Scientist: The target is cob(I)yrinic acid a,c-diamide adenosyltransferase from Alteromonas: MKIYTRTGDKGSTQIYADKAVRVDKDDLVVQSYGDMDELNSHIGLLAAYVAARHKPMLHDIQRNLFQAGFAISASSTLTQTDVENLETLIDSITNKMQPNTTFVLPGGSKAAAQAHVCRAVCRRAERAVISLSKHYEVPEVVHAYLNRLSDFLFTFARFMNVEAGVEETKV

The starting minibinder is: SNSKKVTKASRRRAKRISKYYLKRIKKAKSVSEAESLFKRAVRKLRAEGDDEEIQRLMVKVYQLFLKMAFKLAS

Predicted complex (target, then binder):
Amino acid sequence: MKIYTRTGDKGSTQIYADKAVRVDKDDLVVQSYGDMDELNSHIGLLAAYVAARHKPMLHDIQRNLFQAGFAISASSTLTQTDVENLETLIDSITNKMQPNTTFVLPGGSKAAAQAHVCRAVCRRAERAVISLSKHYEVPEVVHAYLNRLSDFLFTFARFMNVEAGVEETKV
Amino acid sequence: SNSKKVTKASRRRAKRISKYYLKRIKKAKSVSEAESLFKRAVRKLRAEGDDEEIQRLMVKVYQLFLKMAFKLAS
């Protein structure tokens, strides 16, 4: 004497919940890698606008963005030293400029304007990766690198206007 | 650091690993499957070394993963 059971009601509910979580994660994976790929492309365009002496440093940043992508899903060579290298670049550039004492419009020379585009896209990429980190562990160095990279791009935009002799427009 | 010198044998294995995972990622049916394959490929390639040739193979796998992830998400 076997009475059939309603097995699967609990399992069906769990299957739907698991599918919804996976789809949400998949959307954030695409968003995060997509934003990082877009950032990398924009830095490539920035490299096209700058003097030749600046291109190798921007290409190194592009290589580090691939390493950040590897680190999100797997292992990479990205380390705290790469973050410290950005800090060194920021300090070096800052020592060549007057302190910023007023709000200015993001823009100026083509290189400065493009650096500001890179900065904004970098912030969006960082937000996407933070959202993704709710679904699985993302190494802290990835967050640190993207955060510092946006600081560098701001500083670099200012520097490109100084080098070009372009006065930034006040807000 | 403990960087390994990459041998000719390691480079040959890395090329085989890259070919295998490129084929599998191209056939992936979901973003999750493509990401899982990408993760495994990067892990196996990293185990062979970290010279410029290995890095180029990893970037190749990464670029195909991006392409497939966008296609599968649309």

Colleague: All the structures and outcomes here come from computational prediction, not measurement.

Scientist: Is binding better after Phe38Leu/Met58Val/Gln63Lys in the binder?

Colleague: No, it's predicted to be far worse. Originally, Phe38 packs against the target's Tyr33, Phe70 and Ser73, Met58 meets that same Phe70, and Gln63 grazes target Asp37 and Phe66. The mutant has no reliable pose, and no single swap can be blamed.

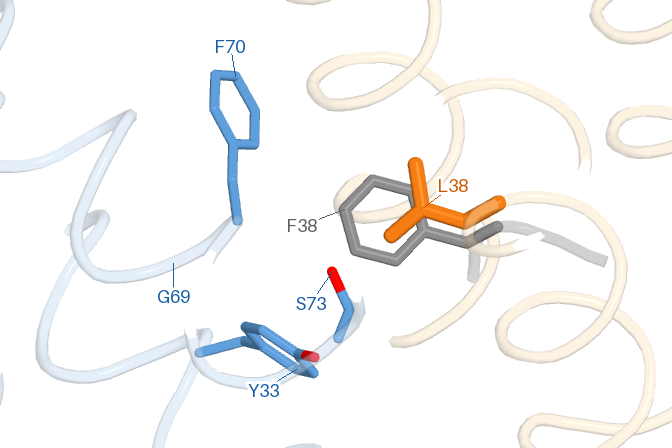
Phe38Leu, with the old side chain gray, the new one orange, and target Tyr33, Phe70 and Ser73 blue. Throughout, dashed lines are the polar contacts of just the one model drawn; a bond that most other predictions lack is treated as absent in the text.

Scientist: Is the Glu35Ile/Gln55Asn/Met58Gly mutant worth pursuing?

Colleague: No, its predicted binding is far worse, and its placement is uncertain. Isoleucine cannot reproduce Glu35's salt bridge to target Lys25 or hydrogen bond to target Tyr136. Asparagine shortens the reach toward target Gln67, and glycine removes a side chain covering target Phe70. Any of these could matter.

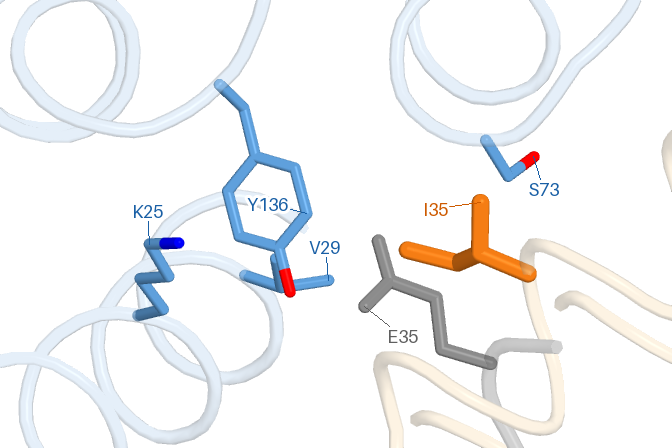
Glu35Ile beside target Lys25, Val29 and Tyr136.

Scientist: What does Leu66Phe do to binding strength?

Colleague: Computed strength drops sharply. Leu66 lies against target Tyr33 and Asp37, and the ring adds target Gly34. Other contacts appear too, but binder Val31 loses target Val29 and Val30, and binder Ser32 loses its hydrogen bond to target Asp26. The extra bulk may shift how the binder sits.

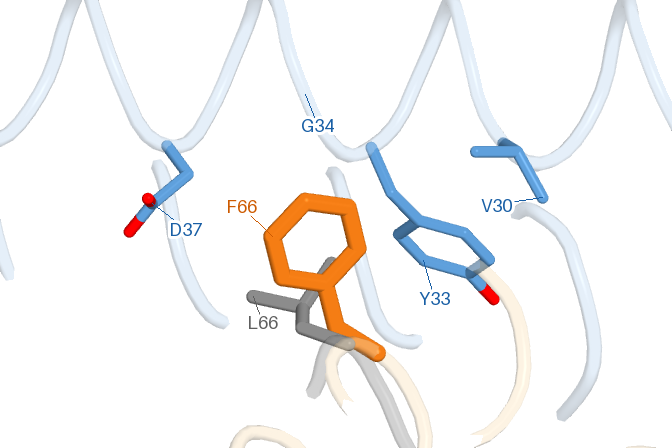
Leu66Phe beside target Tyr33, Gly34 and Asp37.

Scientist: Is binding better after Arg46Tyr?

Colleague: Better, yes, in the prediction, so this becomes the running best. Arg46 hydrogen-bonds to the target's Gln67 and Ser75 backbone, whereas tyrosine rests against its Ser75 and Ser76. Binder Arg43 and Asp50 also gain contact with target Ala74 and Thr77, respectively. An uncharged residue may settle more easily beside this loop.

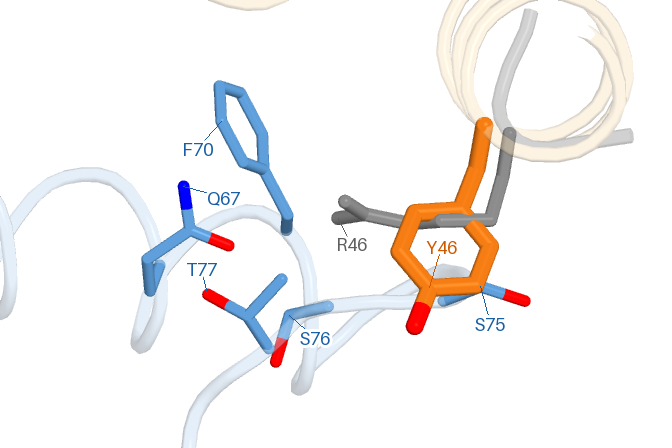
Arg46Tyr with target Gln67, Ser75 and Ser76.

Scientist: Is Met58Leu worth adding to that?

Colleague: Not for binding, which is predicted to stay about the same, so methionine remains. Both side chains lean on target Phe70, suggesting that either supplies enough hydrophobic surface for that ring.

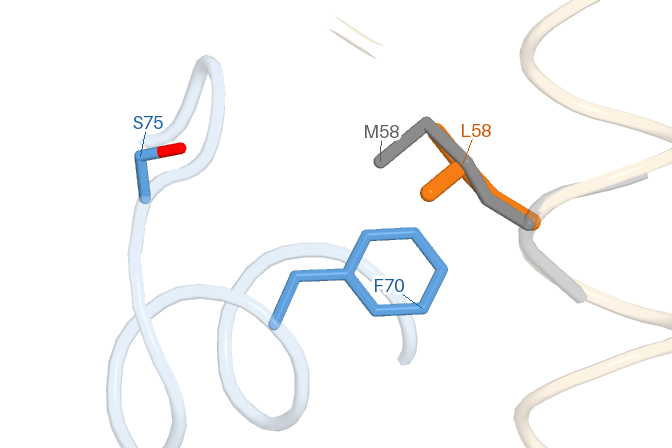
Met58Leu near target Phe70 and Ser75.

Scientist: How does Val31Phe/Asp50His/Phe65Arg affect binding?

Colleague: Modelled binding weakens greatly, leaving no dependable pose. Beforehand, Val31 fits against target Asp26, Val29 and Val30, Asp50 touches target Thr77, and Phe65 meets target Tyr33. Crowding at 31 or replacing a ring with a charge at 65 could hurt, but the effects aren't separated.

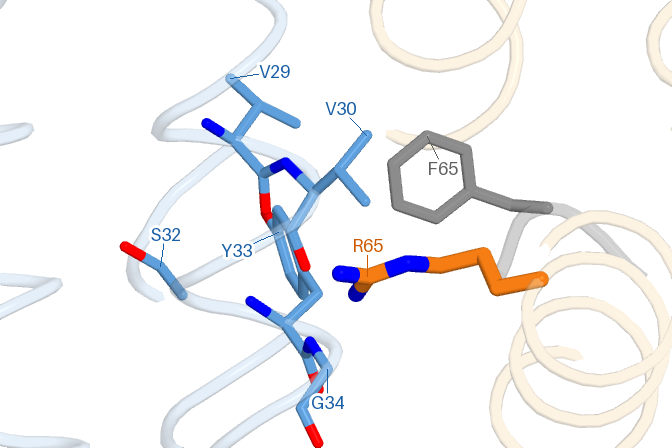
Phe65Arg overlaid on the earlier pose, near target Val29, Val30 and Tyr33.

Scientist: Does binding improve with Asp50Tyr/Met58Leu/Ala73Ser?

Colleague: No, the prediction is essentially unchanged, and the swaps are left out. Each position keeps its target partner: Thr77, Phe70 and Val30, respectively. Binder Tyr46 gains contacts with target Gln67 and Phe70, without a net benefit.

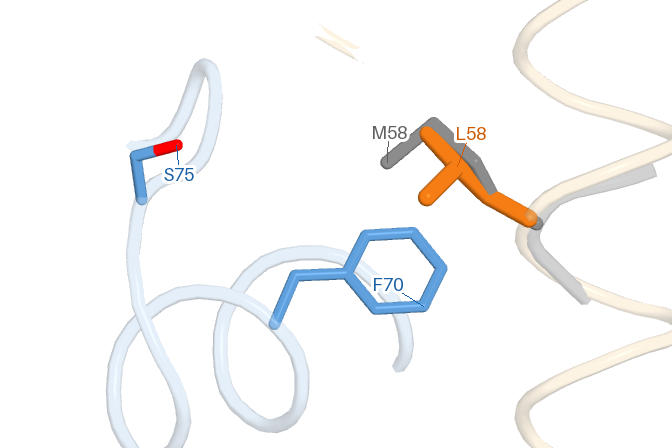
Met58Leu alongside target Phe70 and Ser75.

Scientist: Is Arg43Trp worth pursuing?

Colleague: No, it's expected to bind worse. Arg43 rests on target Ala74, while tryptophan only brushes the target's Ala74 and Ser75. A rigid ring may follow this loop less well than a flexible chain.

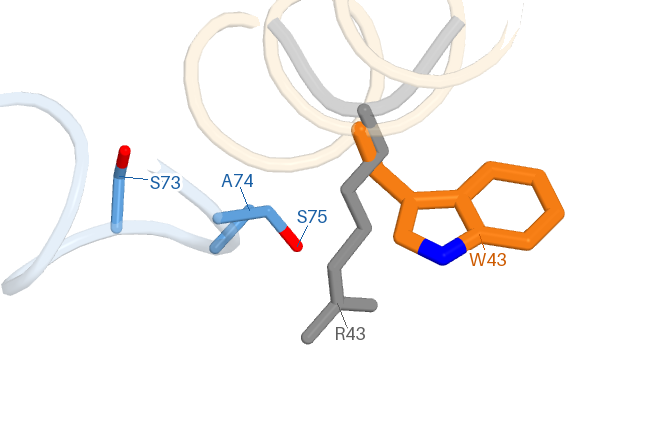
Arg43Trp beside target Ser73, Ala74 and Ser75.

Scientist: What is the impact of Tyr62His?

Colleague: Predicted binding strength decreases. Histidine keeps tyrosine's aromatic partners, target Tyr33, Phe66 and Phe70, while binder Ala73 loses touch with target Val30. The smaller, more polar ring probably fills this hydrophobic patch less well.

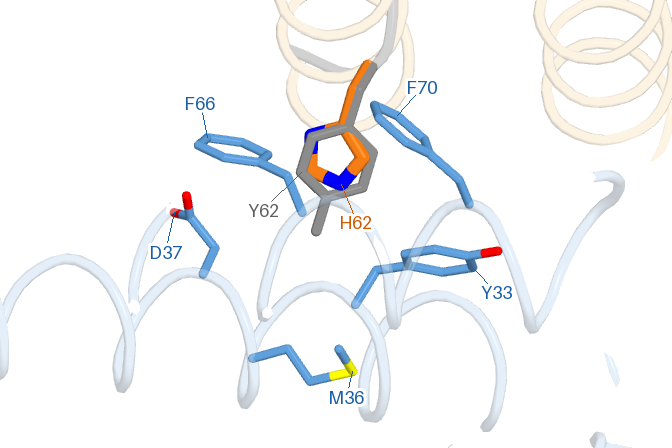
Tyr62His among target Tyr33, Phe66 and Phe70.

Scientist: Is binding better after Glu35Arg, or not?

Colleague: It's computed to be worse. Arginine still touches target Val29 and Tyr136, but loses glutamate's hydrogen bond to that tyrosine and its salt bridge to target Lys25. A positive charge likely suits the neighboring lysine poorly.

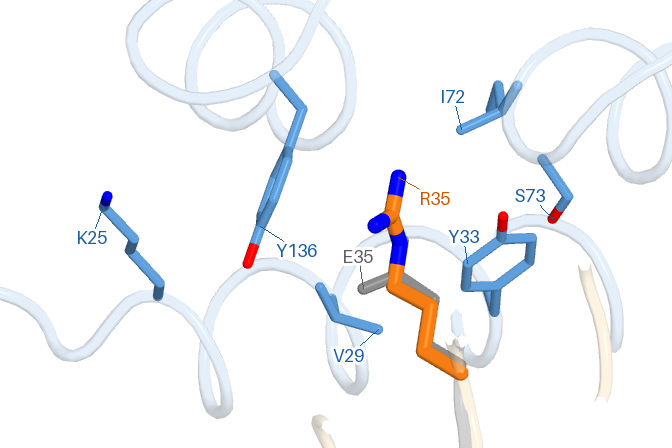
Glu35Arg with target Lys25, Val29 and Tyr136.

Scientist: Is Ser1Glu worth keeping?

Colleague: Not for binding; the prediction hardly moves. Neither residue makes a lasting contact with the target from this end of the binder, so serine stays.

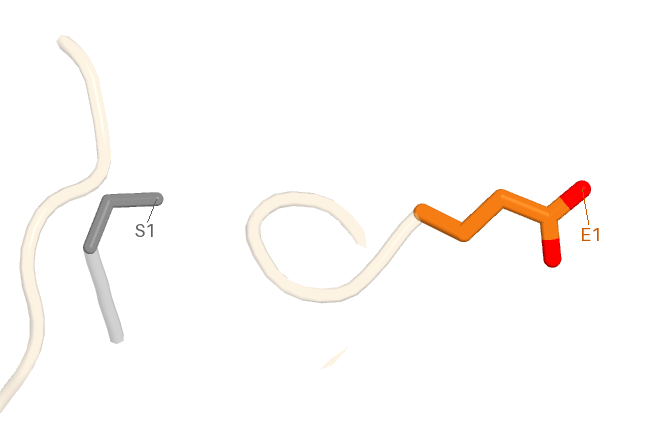
Ser1Glu with the old binder overlaid on the new pose and no target residue near enough to draw.

Scientist: How does Val31Ile affect binding strength?

Colleague: It's about the same in the model, so valine stays. Isoleucine keeps target Asp26 and Val30 but loses target Val29, and binder Glu35 comes near the like-charged Asp26. The added carbon brings no evident advantage.

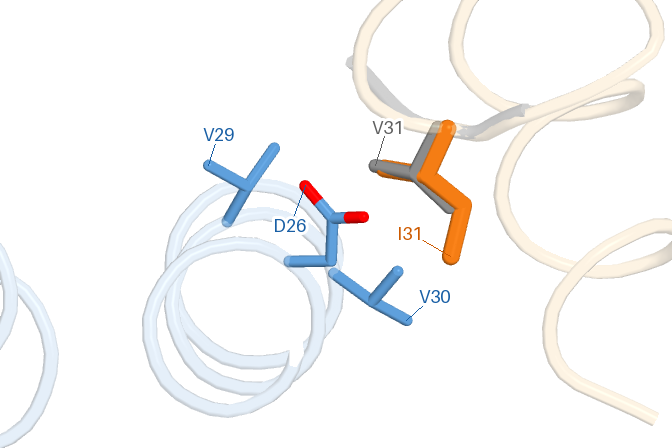
Val31Ile beside target Asp26, Val29 and Val30.

Scientist: Is binding better after Val42Thr?

Colleague: No, predicted binding is similar, and the swap is dropped. Threonine keeps target Phe70 and exchanges packing against target Ala74 for a hydrogen bond to target Ser73. It has much the same shape as valine, and the gains and losses may cancel.

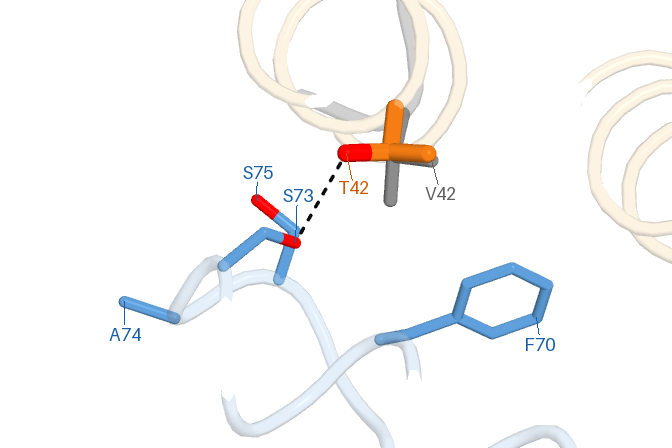
Val42Thr with target Phe70, Ser73 and Ala74.

Scientist: Is Ser32Ala/Phe38Leu/Met58Leu worth pursuing?

Colleague: Yes, it's predicted to bind better, and these swaps join Tyr46 in the running best. Ala32 gives up the hydrogen bond to target Asp26. Leu38 keeps the target's Tyr33 and Ser73 but leaves its Phe70, which binder Leu58 still covers. Binder Lys39 gains a hydrogen bond to the target's Ile72 backbone, and binder Val42 reaches target Ser73. Smaller side chains may let the helix settle closer. Met58Leu alone is neutral, but the credit can't be assigned to any one swap.

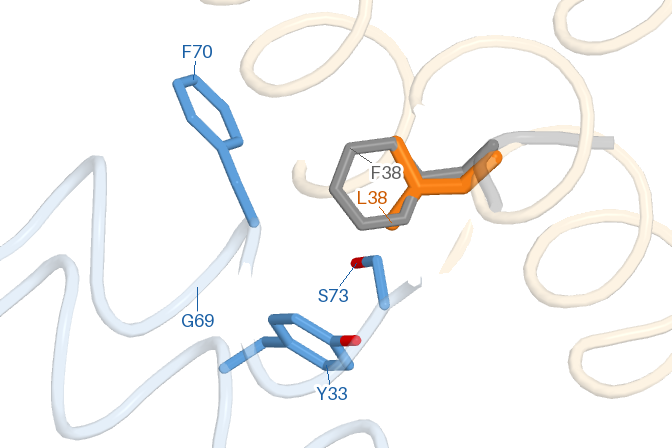
Phe38Leu beside target Tyr33, Phe70 and Ser73.

Scientist: What does Glu35Gln/Phe65Val/Ala73Val do to binding?

Colleague: Expected binding falls steeply, and the mutant can't be placed with confidence. The swaps remove Glu35's charge beside target Val29 and Tyr136, take away the ring against target Tyr33, and add bulk against target Val30. Which matters most is unresolved.

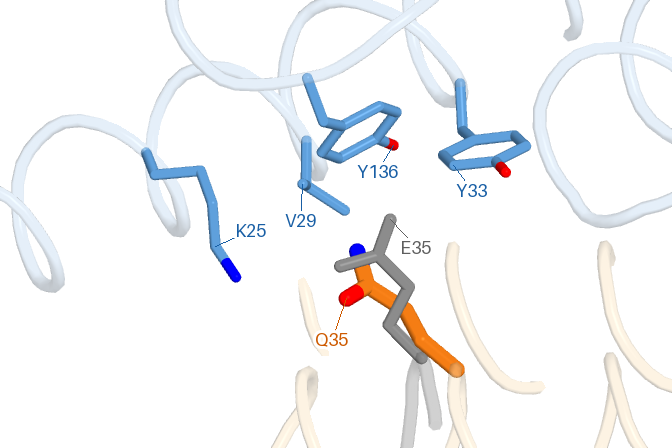
Glu35Gln overlaid on the earlier pose, near target Lys25, Val29 and Tyr136.

Scientist: Is binding better after Tyr46Val?

Colleague: Yes, predicted binding improves, making this the running best. Just before the swap, Tyr46 hydrogen-bonds to the target's Gln67 and touches its Phe70, Ser75, Ser76 and Thr77. Valine merely grazes that Ser75, while binder Lys39 gains contact with target Tyr136. The contacts don't readily explain the gain, though less bulk beside the loop might ease the fit.

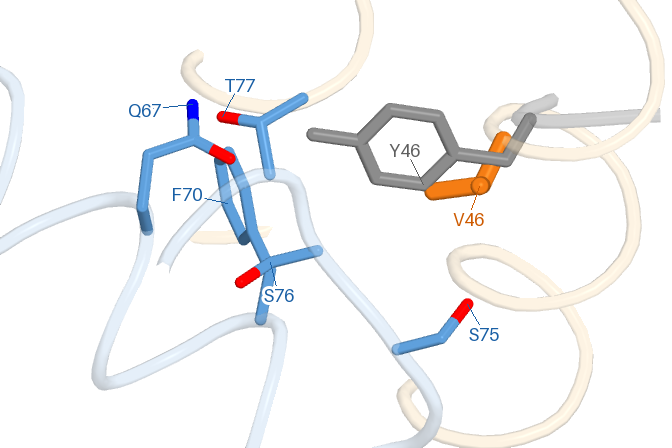
Tyr46Val with target Gln67, Phe70, Ser75, Ser76 and Thr77.

Scientist: Is Gln55Asp worth pursuing?

Colleague: No, it's predicted to bind far worse, with no trustworthy pose. Gln55 hydrogen-bonds to target Gln67. Aspartate is shorter, negatively charged and unable to donate a hydrogen bond, so it plausibly cannot maintain that pairing.

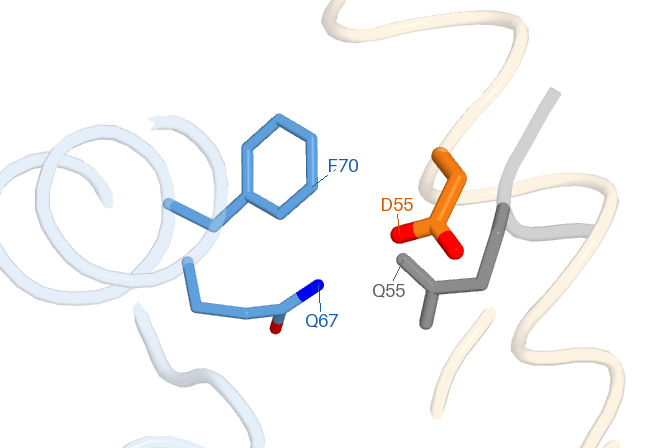
Gln55Asp overlaid on the earlier pose, near target Gln67 and Phe70.

Scientist: Which design is best overall?

Colleague: The one carrying Ser32Ala/Phe38Leu/Arg46Val/Met58Leu. It has a confidently modelled interface and is predicted to bind far better than the start: SNSKKVTKASRRRAKRISKYYLKRIKKAKSVAEAESLLKRAVRKLVAEGDDEEIQRLLVKVYQLFLKMAFKLAS

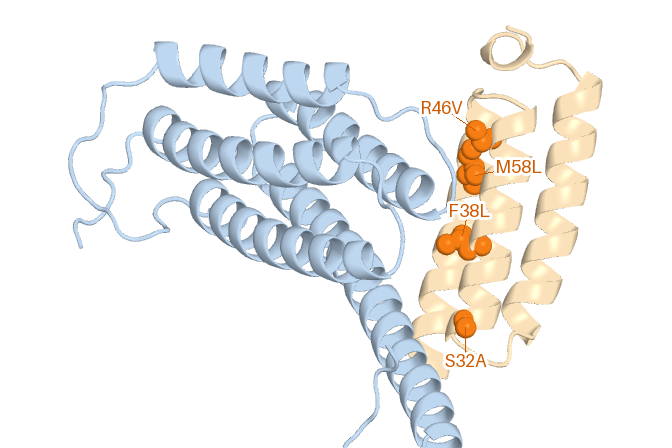
The final complex, with the target pale blue, the binder pale orange and the changed side chains as orange spheres.

Scientist: What does this target want from a binder?

Colleague: The predictions favor a hydrophobic face over the target's Tyr33, Phe66 and Phe70. The binder supplies it with aromatic Tyr62 and Phe65 and aliphatic Leu38, Val42, Leu58, Val59 and Leu66, while its Val31, Phe70 and Ala73 cover the patch around target Val30. Several of these assignments rest on contacts alone. Threonine is tolerated at binder position 42, methionine at 58 and isoleucine at 31.

They also favor specific polar partners: glutamate at 35 for target Lys25 and Tyr136, and glutamine at 55 for target Gln67. Binder Lys39 adds hydrogen bonds to the target backbone, and position 46 does best with small, uncharged valine among the residues tried.

They argue against a bulky ring at binder position 43 or 66, histidine at 62, a positive charge at 35 and aspartate at 55. Extra contacts alone don't ensure better predicted binding.